A nanobody against an HPt domain

A lone arginine stands among the acidic, polar and hydrophobic side chains of the surface we are looking at. It belongs to our target, an HPt (histidine-containing phosphotransfer) domain-containing protein from Treponema.

Here is the target: MKIYDRQSALELVDNDEDLLSILVDSFLTENKFERPVLENLIACGKMTEAASYVHATKGAARQLCMEKLKASGQALEDVLRGKTGGDIPALINQMFSDYEEAHSVIK

And here is our starting binder, a nanobody of 116 residues: QLQLVESGGGLVQAGGSMRLSCAASGSISDAIMGWHRQAPGKQRELVAAIFGTTILYDDSVKGRFTISRDNTKNTVYLQMNSLKVEDTAVYYCARFDLDGRPRLYWGQGTQVTVSS

Backbone model:
């Protein structure tokens, strides 16, 4: 799975470099995905809010064709919404690892 | 069927101001919204786009034009200040859906004419 598939992301916006740049800028400056925030939501039993927090980052990953981050985000979101079982601490670790990697590569 | 309706165009003297509005028939919160323009004999070009709080302007309008949106009214605005004759064009509202088909929607256009 790719960390950031720029060619596919560009195709999703009909090869418009300006549209891709606005999505990239949004991911770098507005998509704040922070481990303490997510873990606190879960610790307080706010599972719907935790799932929505994960969903926002997964959505950004989908639009930028960040296949690894999209996949780990989907797996974590499904568990937080009660759709599947899973090891929440391990899924959190995987998603944050993928997020940091994607954030580093897209620059 | 989603519709985009522009309003606010007309005739304005150089140096003047004008505000365009684009009312959408559905939610705009998850889309890239934008304004394009087409001057006589030219291709349609992007003027400004907004996605979330992230904004992009064409270099020719930076500092003079401001794009904004009101998600509760499903409306996008273009405030145009310090207008120049070269800003004369038909201005089109555009919506780009990141999911679904079709992805790109256009309004009917509104004429902006800047006289010297």

Every structure and binding outcome here is a computer's prediction, with nothing measured. Numbering runs sequentially along each chain, without an antibody scheme. Mutations are always in the binder, and each mutant is built on and compared with the best design so far, which I call the reference.

We begin in CDR3 with p.Leu98Tyr. The starting design has no reliable placement on the target, so Leu98 has no assignable partners. The mutation weakens the predicted association, and we keep leucine. The mutant cannot be placed either, leaving no contacts to explain why.

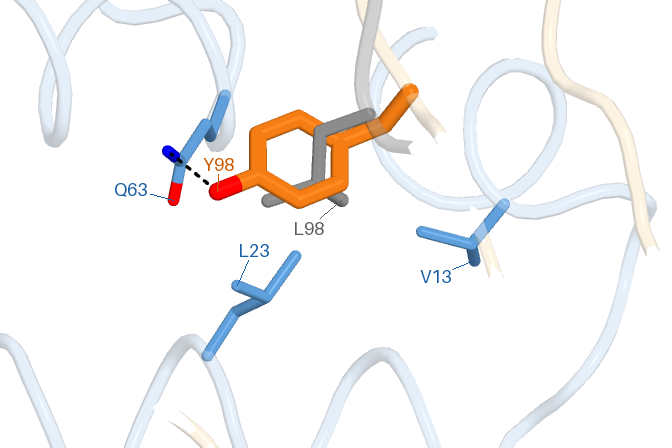
Here is p.Leu98Tyr, old side chain gray and new orange, with target Val13, Leu23 and Gln63 in blue. The close-ups each come from a single predicted structure, whose polar contacts are dashed; only those that persist from model to model count as bonds in the text.

In the same unplaced loop, take p.Leu104Arg. Predicted binding improves greatly, and this becomes the reference. The binder now has a defined position, with Arg104 forming a salt bridge to Asp16 in a target loop. That charge pair probably supplies an anchor that leucine cannot.

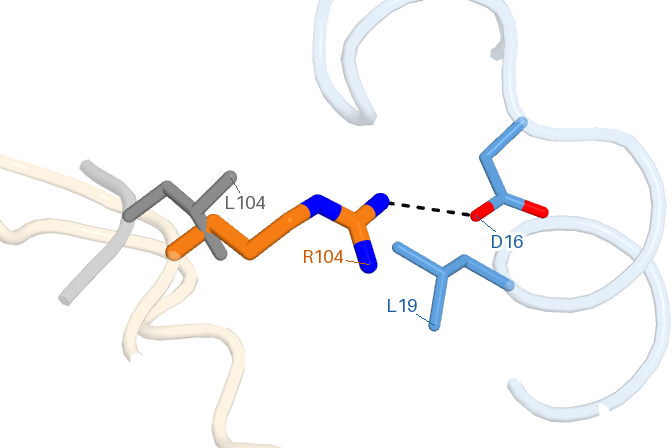
We see p.Leu104Arg with target Asp16 and Leu19.

Next come p.Ile32Gln in CDR1 and p.Ile55Met in CDR2. Ile32 rests against target Leu19, Ile22 and Leu23, while Ile55 only grazes Ile22. Put simply, the pair is expected to make the binder stick far less tightly. No convincing placement remains. I suspect polar glutamine suits that greasy helix poorly, but the mutations are not separated.

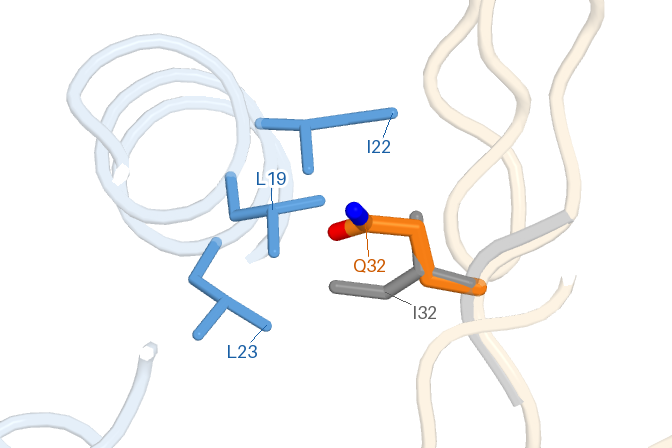
This is p.Ile32Gln, overlaid on the reference pose, with target Leu19, Ile22 and Leu23.

Now consider p.Thr53Arg in CDR2 with p.Arg103Gln in CDR3. Thr53 hydrogen-bonds to target Glu30 through backbone and side chain, and Arg103 to the backbone of target Leu12. The modelled association is essentially unaltered, so neither is kept. Arg53 retains the backbone bond and forms a salt bridge with Glu30, while Gln103 finds no lasting partner. Gain and loss may cancel.

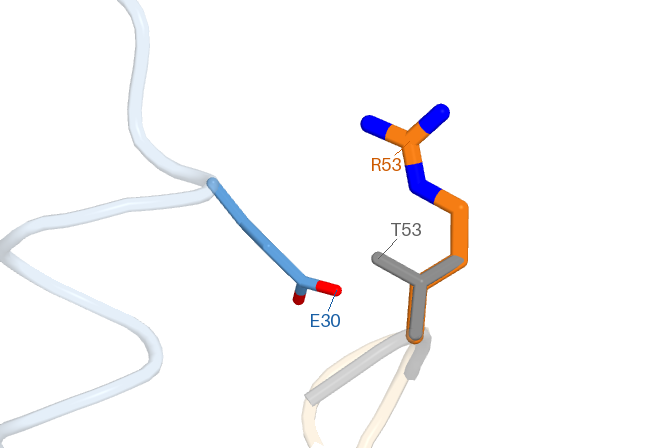
Here p.Thr53Arg appears beside target Glu30.

What about p.Leu56His in CDR2 with p.Phe96Asp in CDR3? Leu56 lies against target Asp18, and Phe96 against target Val13, Asp14 and Leu19. Computed binding deteriorates sharply, and the binder's position becomes uncertain. A carboxylate beside hydrophobic residues and another acid looks unfavorable, although histidine may share the blame.

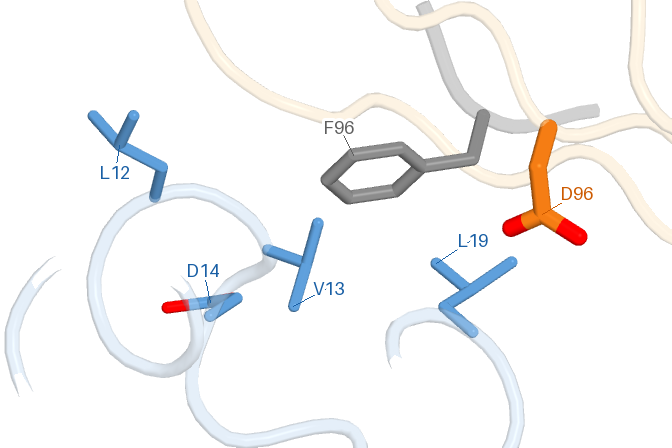
We see p.Phe96Asp with target Leu12, Val13, Asp14 and Leu19.

With p.Phe96Trp, we change only the ring covering that patch. This binder is predicted to stick much less tightly. Trp96 keeps only target Val13, and binder Ile32 loses target Ile22, though binder Pro102 picks up target Leu12. The larger ring probably shifts the fit.

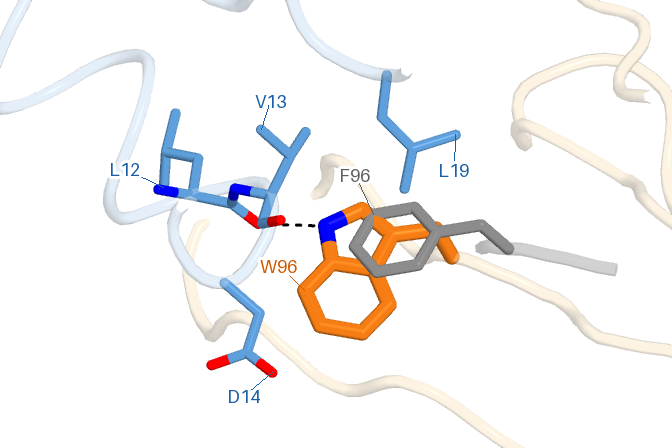
This is p.Phe96Trp with target Leu12, Val13, Asp14 and Leu19.

Take p.Gly52Leu in CDR2 with p.Arg101Asn in CDR3. Gly52 brushes target Glu30, and Arg101 has no persistent contact. The predicted association hardly changes, and the reference stays. Leu52 skims target Ser26 and Glu30, Asn101 remains free, and binder Arg103 gains a salt bridge to target Asp14. Both mutated positions seem peripheral.

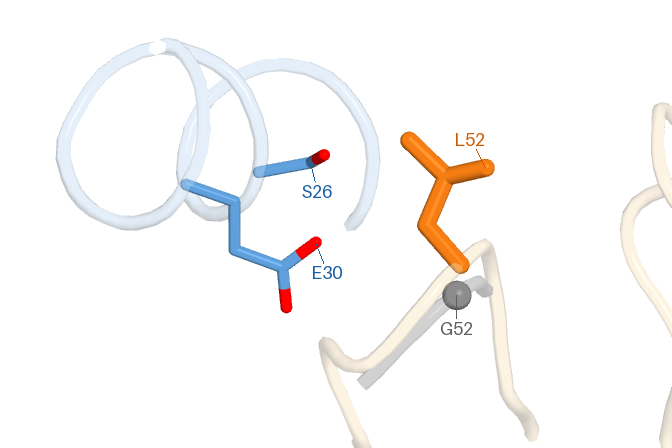
Here p.Gly52Leu appears with target Ser26 and Glu30.

Within CDR3, we combine p.Asp99Glu and p.Arg104Thr. Asp99 pairs with that lone target arginine, Arg62, and hydrogen-bonds to neighboring Gln63, while Arg104 pairs with target Asp16. Modelled binding deteriorates greatly, with no dependable placement. Removing the proposed anchor could explain this, but the longer acid might also contribute.

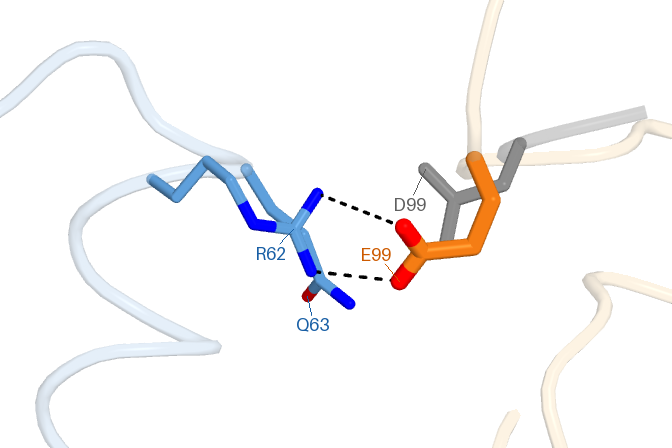
We see p.Asp99Glu with target Arg62 and Gln63.

Now p.Leu56Lys replaces the leucine lying against target Asp18. Put simply, it makes the binder stick more tightly in the prediction, and we carry it forward. Lys56 touches target Asp18 and Ser21 and forms a salt bridge with Asp18. Lysine apparently preserves the packing while adding a complementary charge, outweighing the loss of the bridge from binder Asp99 to target Arg62.

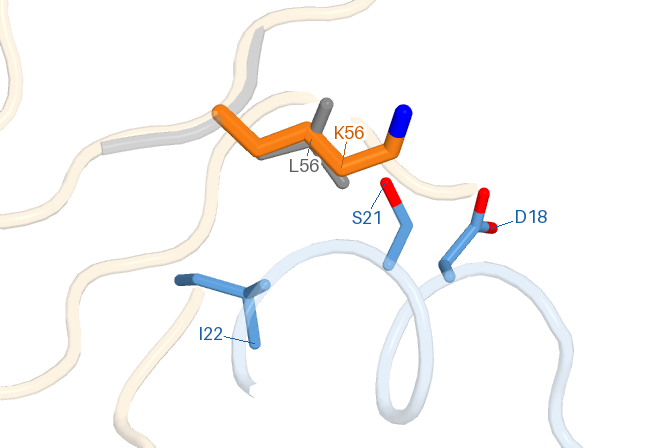
This is p.Leu56Lys with target Asp18, Ser21 and Ile22.

In p.Arg103Phe, we exchange the arginine bonded to the backbone of target Leu12. Relative to the reference, the computed association weakens. Phe103 settles on target Val13, Asp14 and Leu19, while binder Phe96 loses the first two. The rings seem to compete for one patch, and salt bridges gained from binder Asp99 to target Arg62 and binder Arg104 to target Asp14 do not compensate.

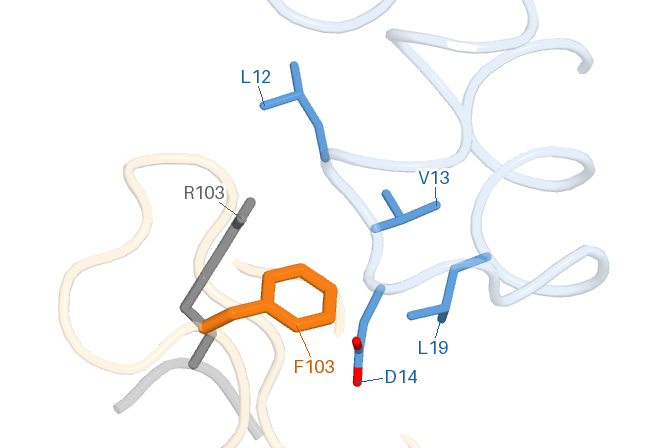
Here p.Arg103Phe appears with target Leu12, Val13, Asp14 and Leu19.

Next, p.Phe96Met replaces the ring on target Val13, Asp14 and Leu19. Predicted binding remains comparable, and we keep phenylalanine. Met96 holds Val13 and Leu19, although binder Arg103 loses its bond to target Leu12. A flexible hydrophobic chain can apparently do much of the ring's job.

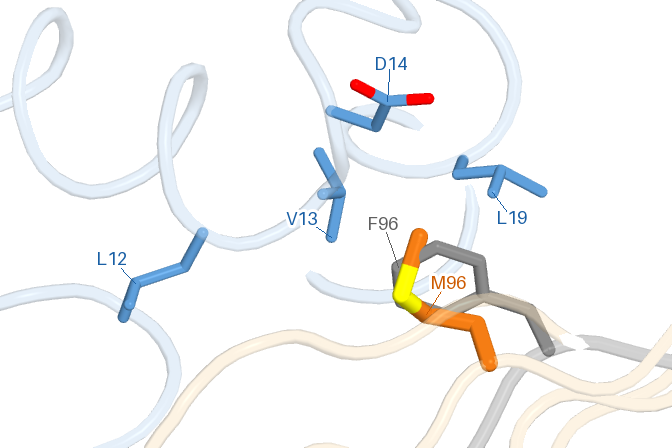
We see p.Phe96Met with target Leu12, Val13, Asp14 and Leu19.

Over in CDR2, consider p.Phe51Trp with p.Thr54Trp. Phe51 covers target Ile22, Leu23 and Ser26. Thr54 meets target Ile22, Asp25 and Ser26 and hydrogen-bonds to Glu30. The mutant is expected to stick far less tightly, and it has no trustworthy pose. There is probably too little room against this helix for both bulky rings.

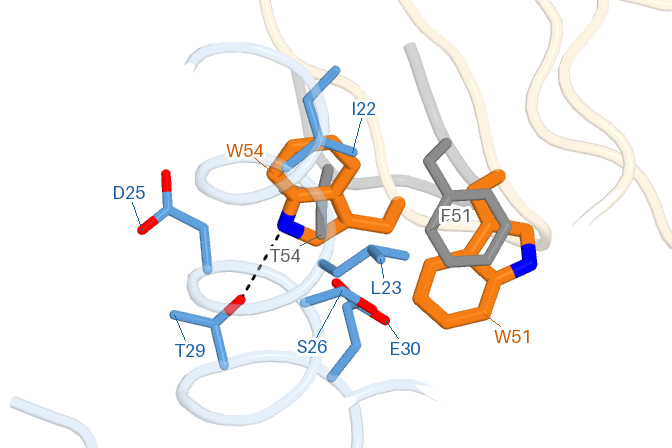
Here are p.Thr54Trp and p.Phe51Trp with target Ile22, Leu23, Asp25, Ser26 and Glu30.

Then p.Phe51Ile changes that same helix contact, alongside p.Leu98Phe, where leucine touches target Leu23 and Gln63. Together they greatly weaken the predicted association. Ile51 reaches only target Ile22, while Phe98 keeps both partners. Binder Phe96 also loses target Asp14, and binder Arg103 its bond to target Leu12. Reduced helix coverage is a plausible cause, as is crowding at position 98.

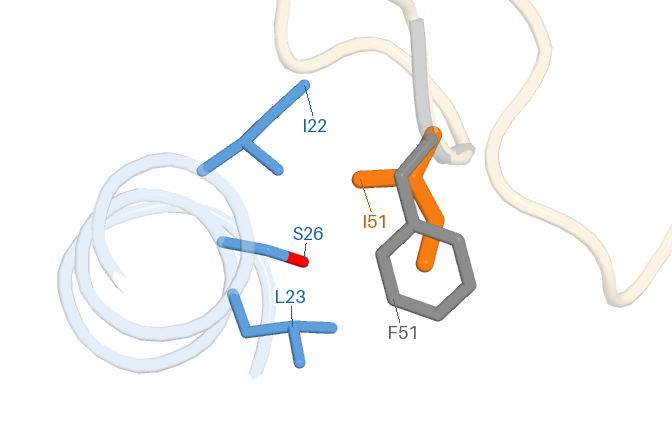
This is p.Phe51Ile with target Ile22, Leu23 and Ser26.

With p.Arg104His, we swap the partner of target Asp16. Computed binding deteriorates. His104 instead touches and hydrogen-bonds to target Asp14, which binder Phe96 no longer contacts. Shorter and mostly neutral, histidine probably cannot replace the salt bridge.

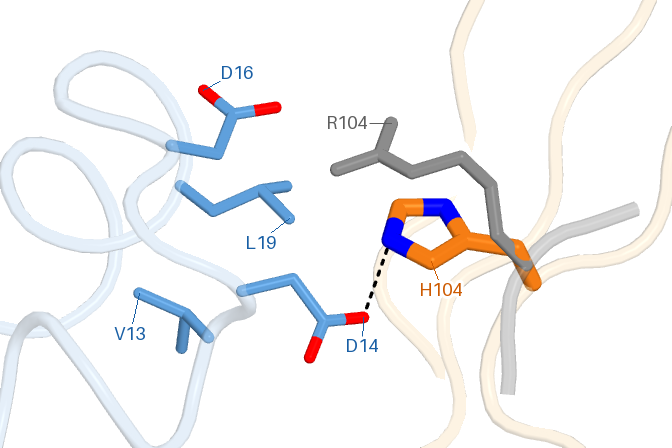
We see p.Arg104His with target Val13, Asp14, Asp16 and Leu19.

Now we pair p.Thr53Arg with p.Arg101Asp. Thr53 hydrogen-bonds to target Glu30, and Arg101 has no stable partner. The binder is predicted to stick more tightly, so both enter the reference. Arg53 keeps only the backbone bond, Asp101 stays free, and binder Arg104 adds a salt bridge to target Asp14. The charge reversal might reposition CDR3, but the mutated residues' own contacts do not explain the gain, and neither earns sole credit.

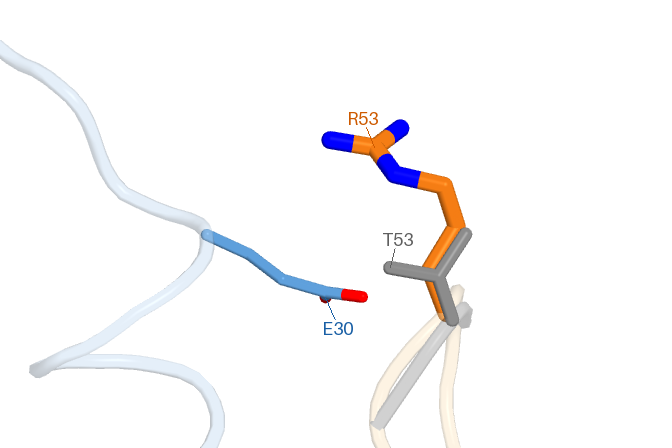
Here p.Thr53Arg is drawn with target Glu30.

On this background, p.Gly52Leu alone replaces the glycine brushing target Glu30. It leaves the modelled association about the same, and glycine stays. Leu52 merely grazes target Ser26, presumably burying too little surface to matter.

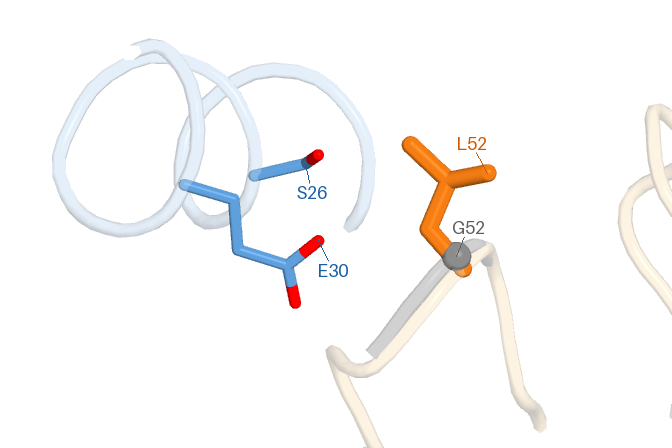
This is p.Gly52Leu beside target Ser26 and Glu30.

Consider p.Leu98Val, at the contact with target Leu23 and Gln63. Predicted binding deteriorates. Valine keeps both partners and binder Pro102 gains target Leu12, but binder Phe96 loses target Asp14 and binder Arg103 loses its bond to Leu12. The shorter side chain may change how the whole loop sits.

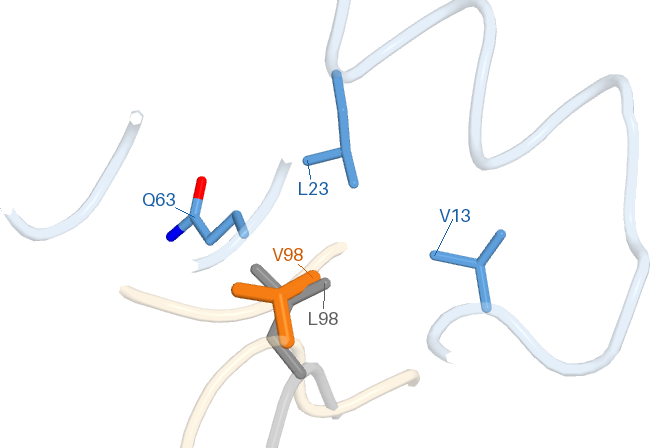
We see p.Leu98Val with target Val13, Leu23 and Gln63.

In p.Lys56Val, we replace the lysine paired with target Asp18. Put simply, the binder is expected to stick far less tightly. It can no longer be placed reliably. Since uncharged leucine supports a pose here, valine's short, branched shape probably matters along with the missing charge.

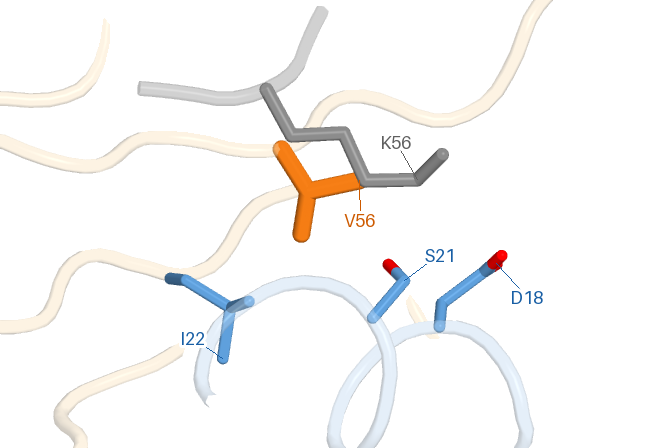
Here p.Lys56Val appears with target Asp18, Ser21 and Ile22.

Take p.Arg104Lys, where arginine bridges target Asp14 and Asp16. Relative to the reference, the predicted association weakens. Lys104 pairs only with Asp16, and binder Phe96 loses Asp14 too. Arginine's broad guanidinium group seems better able to span both acids.

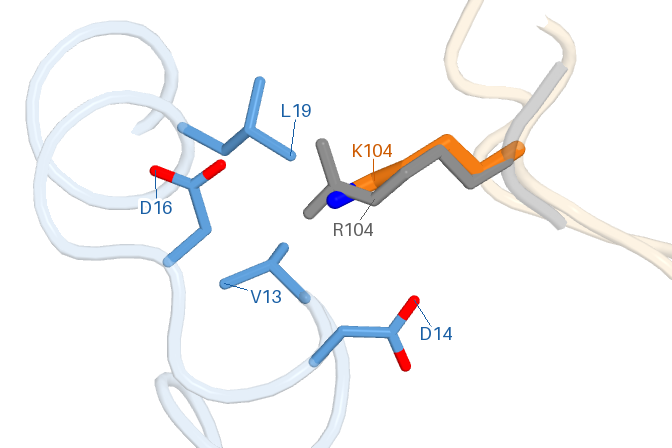
This is p.Arg104Lys with target Val13, Asp14, Asp16 and Leu19.

Our best design therefore carries p.Thr53Arg, p.Leu56Lys, p.Arg101Asp and p.Leu104Arg. It is predicted to bind far better than the start, with moderate confidence in the interface.

Here is its sequence: QLQLVESGGGLVQAGGSMRLSCAASGSISDAIMGWHRQAPGKQRELVAAIFGRTIKYDDSVKGRFTISRDNTKNTVYLQMNSLKVEDTAVYYCARFDLDGDPRRYWGQGTQVTVSS

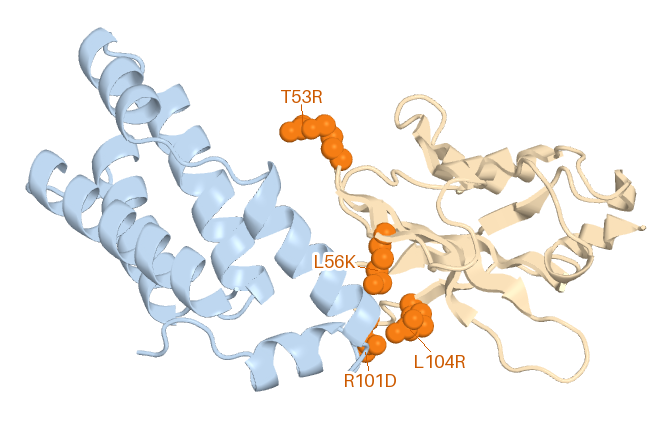
The whole complex has the target pale blue, the binder pale orange, and side chains that differ from the start as orange spheres.

So what does this target want? The predictions favor long, positive side chains facing its acids: arginine at binder position 104 for target Asp14 and Asp16, and lysine at 56 for target Asp18. They favor closely fitted hydrophobic residues over target Val13, Leu19, Ile22 and Leu23, supplied by binder Ile32, Phe51, Leu98 and phenylalanine or methionine at 96. Around these, binder Thr54 and the backbone of Arg53 hydrogen-bond to target Glu30, and binder Asp99 pairs with target Arg62 in the final model. Binder positions 52 and 101 appear more permissive.

The predictions argue against replacing binder Arg104, even with lysine, and against valine at 56 or 98, tyrosine at 98, tryptophan at 96 and a competing ring at 103. More tentatively, because those mutations come in pairs, they discourage polar residues on the hydrophobic patch and extra bulk against the target helix.